The starting design is an 83-residue helical minibinder that lays its first and third helices against a rhodanese domain-containing protein from Ponticaulis sp., while its second helix touches more lightly. All structures and effects described here are computed from predictions of the binding interface, and none is measured.

Target sequence: MLAFINQNETRTLQMKRITAPLILSALTFCGIANAEGIRTPDEVVAHMVEGVDHVDNAYVQERMKANPDLLLLDVRTVPEFKAGRIEGATNVPRGVVEFRMADGNYSSDQEIIVTCSMGYRAADVTKTLEEMGYTNVRAHRGTRSWQEAELPFDPPPAEDDE

Starting binder sequence: DLLYMNKQIFQEEINHLYYVVEHIDDPEDKKEFSKFLDDLDEKVKDLVKESKDEQEKISIYLQGIQALNKYSRSYMLRKLKRQ

The two are predicted to dock like this:
């Protein structure tokens, strides 16, 4: 009589689960993984931006023109900001956002547009600011989209006038 | 290069948080926050070193960034809210 399907199915399930729990336990403790192993970059970014609609370049340009008190908040790293930025942006790197915004004495209805390079840091900060009580916060698609549209970027990449 | 960019973002953000930790007055909070940063930094470095797949490395850095942000948000909101 042949050895049975049940052992084979049980062994396969156990091997899969045994391998996964070791990796998942380490990653889950630090928040790096889900039950199925390491997520793809797209899956991670999708989670980061969940529930946040990004405004485009035209929206940002219109708001900068219409509201001189707009806070255009660039949450990129200091080296990124020094390499180039949207004119009028204030750099508050993500790691210190909660501190700097609390110290800034902004009203809860301050108009804030958060930008970064590709939008996922801006989405994270938008959620954070909303939890802090800010009611007028929007996430921008990012400085990469701004540069691809050839909009003014200070300092300019190679030419001052474009 | 997305790998290089996210590595640099992770490194800069964790460095900023180490600076924040040095200025925390409460010694229990300082110890707990420091341990979180140390453990996360070690885990991210180990996982990236063991990985042979560029997409997986990018994901590890992104998840490291996400973990830093979630921890910082939770800690800071607790300390900034007076009720």

## Round 1: Ser59

What does p.Ser59Asp do in the binder's third helix? It ranks far worse and is dropped. Ser59 hydrogen-bonds to the backbone of target Arg39 and rests against target Pro41. The variant cannot be placed reliably, so its contacts are unknown, but a charged carboxylate probably suits this spot less well than a small hydroxyl that can donate a hydrogen bond.

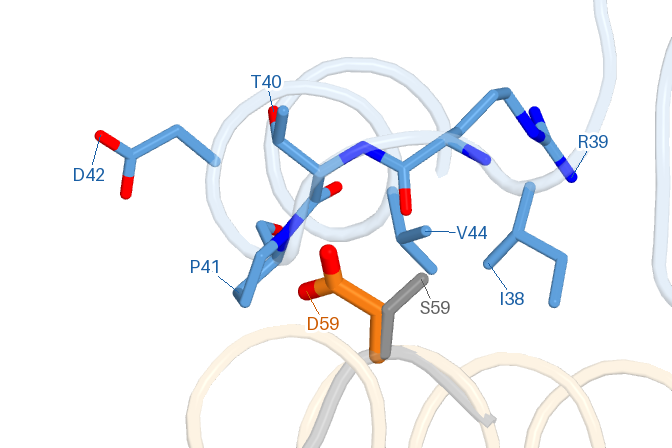
The p.Ser59Asp variant is laid onto the earlier pose near target Arg39 and Pro41, with the old side chain gray, the new one orange and target residues blue. The close-ups each come from a single predicted structure, whose polar contacts are dashed; the description keeps to bonds found in a majority of the models.

## Round 2: Val20 and Leu77

How do p.Val20Thr in the first helix and p.Leu77Tyr in the third fare together? The pair ranks lower, and neither is kept. Threonine touches target Phe99 as valine does, whereas tyrosine gives up leucine's packing against target Glu131 and Met132 and finds no lasting partner. That loss is a plausible cause, though the two replacements cannot be separated.

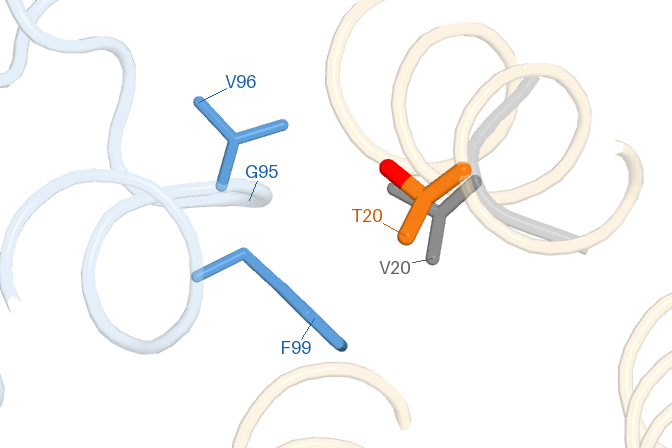
The p.Val20Thr replacement is shown beside target Gly95, Val96 and Phe99.

## Round 3: Glu13

What follows from p.Glu13Leu, which removes a charge from the first helix? A large predicted loss follows, so the starting design stays. Glu13 lies against target Arg94, and with leucine no dependable binding arrangement emerges. An acidic side chain may be needed beside that positive charge.

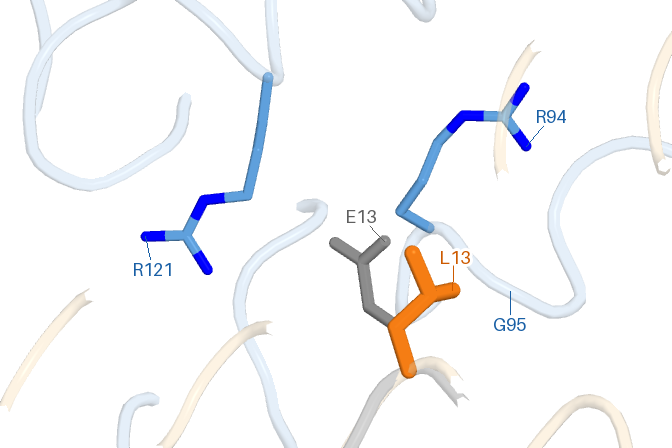
The p.Glu13Leu variant is overlaid on the earlier pose near target Arg94, Gly95 and Arg121.

## Round 4: Ala67

How does a longer side chain, p.Ala67Met, suit the third helix? It ranks worse and is set aside. Alanine only grazes target Cys30, while methionine reaches target Ile32. This added hydrophobic contact does not explain the decline.

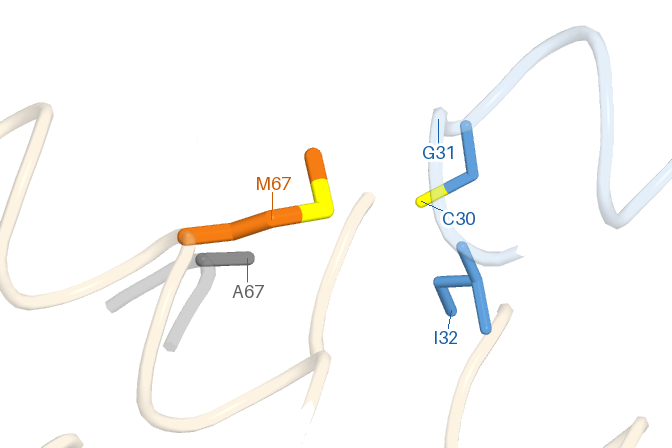
The p.Ala67Met replacement appears with target Cys30, Gly31 and Ile32.

## Round 5: Val20

What happens with p.Val20Pro, late in the first helix? It ranks better and becomes the best design so far. Proline keeps valine's contact with target Phe99, while binder Leu17 now meets that ring too and binder His16 reaches target Val78. Proline often bends a helix, and here it may settle its neighbours against the target while remaining nonpolar itself.

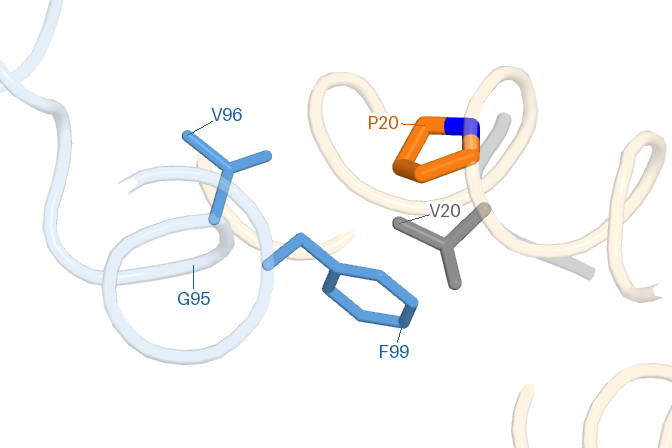
The p.Val20Pro replacement is shown with target Gly95, Val96 and Phe99.

## Round 6: Glu56 and Arg73

What comes of shortening two third-helix side chains with p.Glu56Asp and p.Arg73Asn? The combination is predicted to be very harmful and is discarded. Glu56 leans on target Ile38. Arg73 forms salt bridges with target Asp124 and Glu131, plus hydrogen bonds with target Glu98 and Thr128. The variant has no reliable placement. Losing the arginine's reach and charge seems the likelier cause, but neither replacement is tested alone.

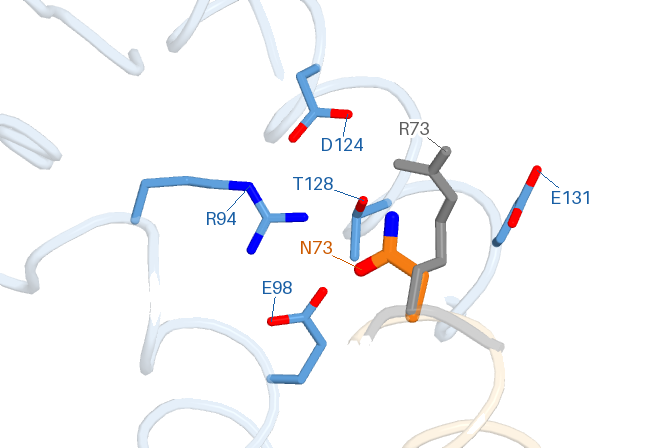
The p.Arg73Asn replacement is laid onto the earlier pose among target Arg94, Glu98, Asp124, Thr128 and Glu131.

## Round 7: His16 and Leu17

How does the first helix take the adjacent charges of p.His16Glu and p.Leu17Arg? They bring a predicted gain, and both are carried forward. His16 touches target Val78 and Pro93, whereas glutamate sits against target Pro93 and Gly95 and hydrogen-bonds to the latter's backbone. Arg17 keeps leucine's contact with target Gly95, but leaves target Phe99 and approaches the like charge of target Arg94.

Elsewhere, binder Pro20 gains target Val96, binder Ile65 meets target Met48, and binder Asn69 hydrogen-bonds to target Arg94. The new interactions may outweigh the repulsion, though the credit belongs to the pair.

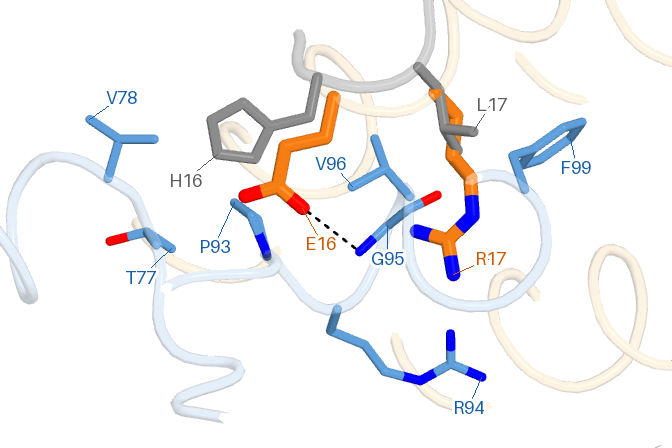
The p.His16Glu and p.Leu17Arg replacements appear near target Val78, Pro93, Arg94, Gly95 and Phe99.

## Round 8: Lys79

Does p.Lys79Arg, near the end of the third helix, change anything? It ranks higher and joins the best design so far. Lysine has no consistent partner, but arginine forms a salt bridge with target Asp103, perhaps because its broad guanidinium group engages the carboxylate more readily. Farther away, binder Phe36 and Ala67 gain contact with target Phe29.

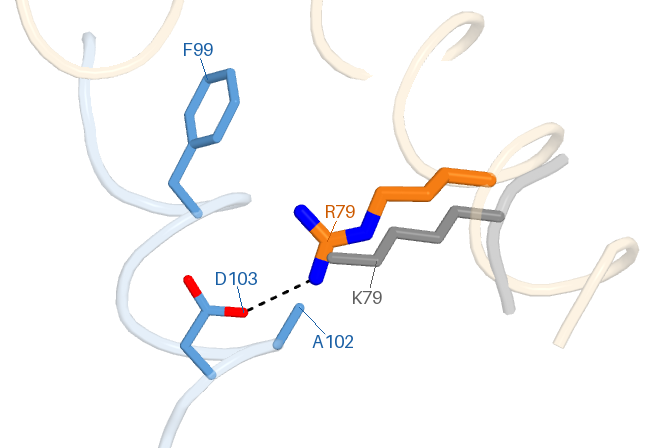
The p.Lys79Arg replacement is shown beside target Phe99, Ala102 and Asp103.

## Round 9: Ser72

Where does p.Ser72Gln, also in the third helix, leave the design? It ranks lower, so serine stays. Both residues touch target Glu98, and glutamine adds hydrogen bonds to it and to the backbone of target Gly95. Some packing appears elsewhere, but binder Ile24, Ala67 and Met76 lose target Phe29 or its more distant counterparts: Ile24 parts from target Phe99, Ala67 from Phe29 and Met76 from target Ala102. The new bonds may not repay that disturbance.

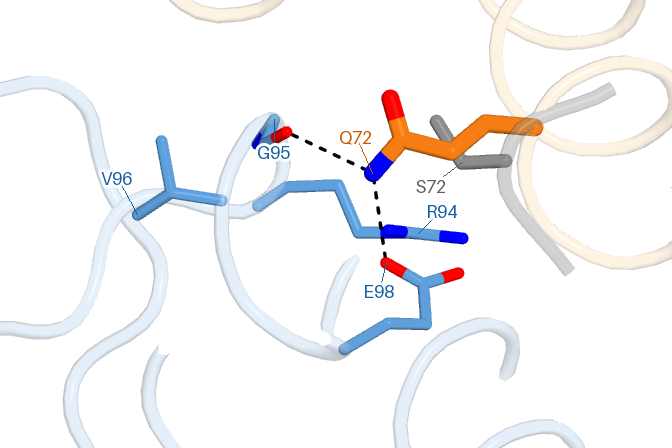
The p.Ser72Gln replacement appears with target Arg94, Gly95, Val96 and Glu98.

## Round 10: Met5

What is the effect of p.Met5Glu, early in the first helix? It is predicted to be harmless but no improvement, and is not kept. Packing against target Met118 gives way to a salt bridge with target Arg144, and binder Leu2 also loses target Met118. The gains and losses appear to cancel.

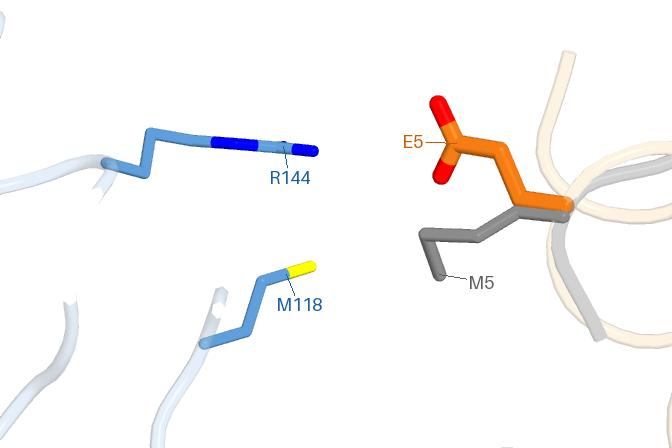
The p.Met5Glu replacement is shown with target Met118 and Arg144.

## Round 11: Ile65

How does p.Ile65Gln fare midway along the third helix? The result is a predicted loss, and isoleucine remains. Hydrophobic contact with target Met48 is exchanged for a hydrogen bond to target Arg94, and the binder shifts. Although binder Glu13 gains a salt bridge to that arginine, nonpolar packing in the earlier position seems to be worth more.

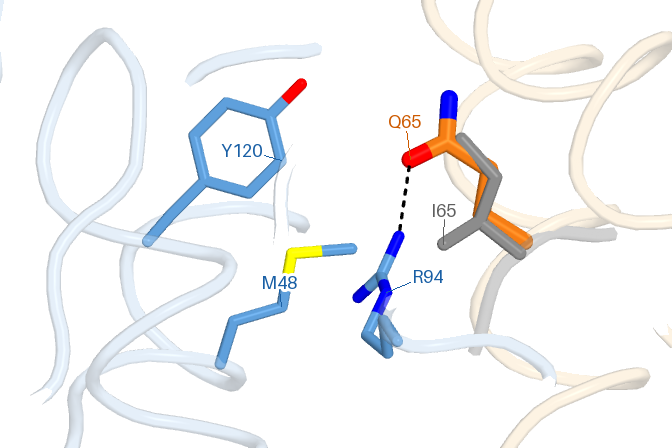
The p.Ile65Gln replacement appears among target Met48, Arg94 and Tyr120.

## Round 12: Gln63

What if p.Gln63Lys adds a positive charge to the third helix? The design ranks far lower and is dropped. Lysine retains glutamine's contact with target Val44 and adds target Ile32, but comes close to target Arg39. Repulsion may explain why the binder moves, losing contacts that include binder Ser59 against target Pro41 and binder Leu77 against target Met132.

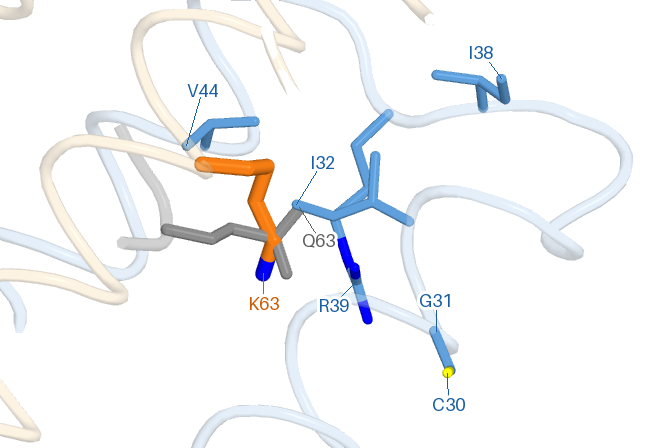
The p.Gln63Lys replacement is shown near target Ile32, Arg39 and Val44.

## Round 13: Pro20 and Gln66

What do p.Pro20Trp in the first helix and p.Gln66Leu in the third do together? The ranking is about the same, and neither is adopted. Tryptophan keeps target Phe99 while trading target Val96 for Glu98. Leucine keeps target Met48 and adds target His47, but cannot make glutamine's hydrogen bond to target Arg39. Each replacement could be neutral, or one could offset the other.

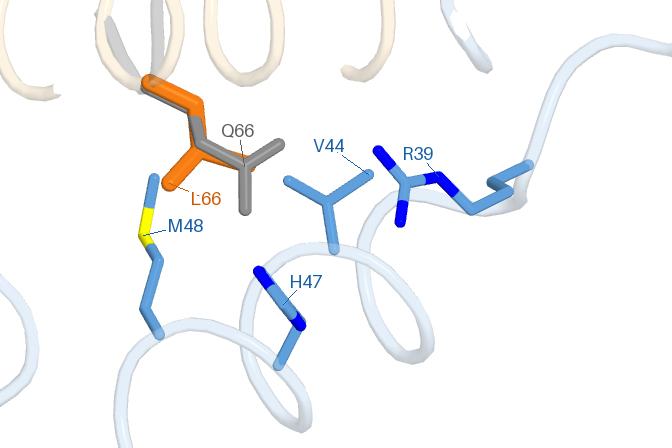
The p.Gln66Leu replacement appears beside target Arg39, Val44, His47 and Met48.

## Round 14: Leu40

How much does p.Leu40Gln matter in the second helix? It ranks roughly level, leaving the best design so far unchanged. Leucine touches target Phe29, while glutamine has no stable contact, and binder Phe36 and Ala67 lose that ring as well. This patch apparently contributes little.

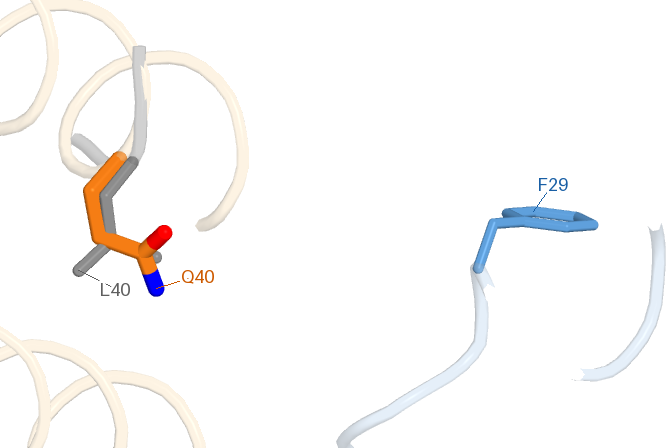
The p.Leu40Gln replacement is shown with target Phe29.

## Round 15: Leu2

What does p.Leu2Tyr bring to the start of the first helix? It is predicted to be harmful, so leucine stays. Either side chain lies against target Met118, so the local contact offers no explanation. Distant losses, including binder Ile24 against target Phe99 and binder Met76 against target Ala102, may contribute.

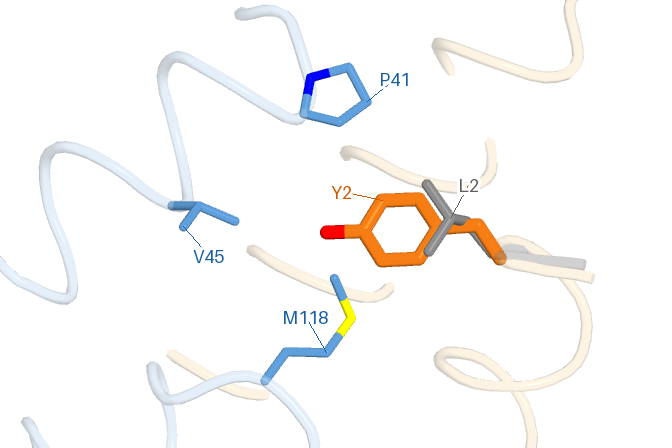
The p.Leu2Tyr replacement appears near target Pro41, Val45 and Met118.

## The resulting design

The overall best comes from round 8 and carries p.His16Glu, p.Leu17Arg, p.Val20Pro and p.Lys79Arg. It ranks far better than the start, and its interface is predicted with confidence.

Final binder sequence: DLLYMNKQIFQEEINERYYPVEHIDDPEDKKEFSKFLDDLDEKVKDLVKESKDEQEKISIYLQGIQALNKYSRSYMLRRLKRQ

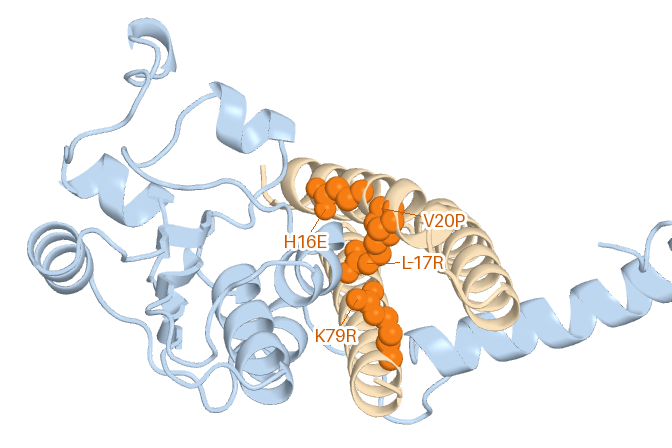
The whole final complex shows the target in pale blue and the binder in pale orange, with side chains that differ from the start as orange spheres.

On the binder's first helix, the predictions favor acidic Glu13 beside target Arg94, the Glu16 and Arg17 pair at target Gly95, and nonpolar Pro20 against target Val96 and Phe99. On the third, they favor a small hydrogen-bonding Ser59 at the backbone of target Arg39, and hydrophobic Ile65 on target Met48, next to the extensively packed but untested binder Leu62. Long positive side chains suit the target's acidic residues: binder Arg79 for target Asp103, and probably binder Arg73 for target Asp124 and Glu131. Leucine probably suits binder position 77, against target Met132.

The predictions tolerate polar replacements at binder positions 5 and 40. They disfavor a negative charge at 59, a positive charge at 63, leucine at 13, glutamine at 65, and the bulkier side chains tried at 2, 67 and 72, even where these add contacts.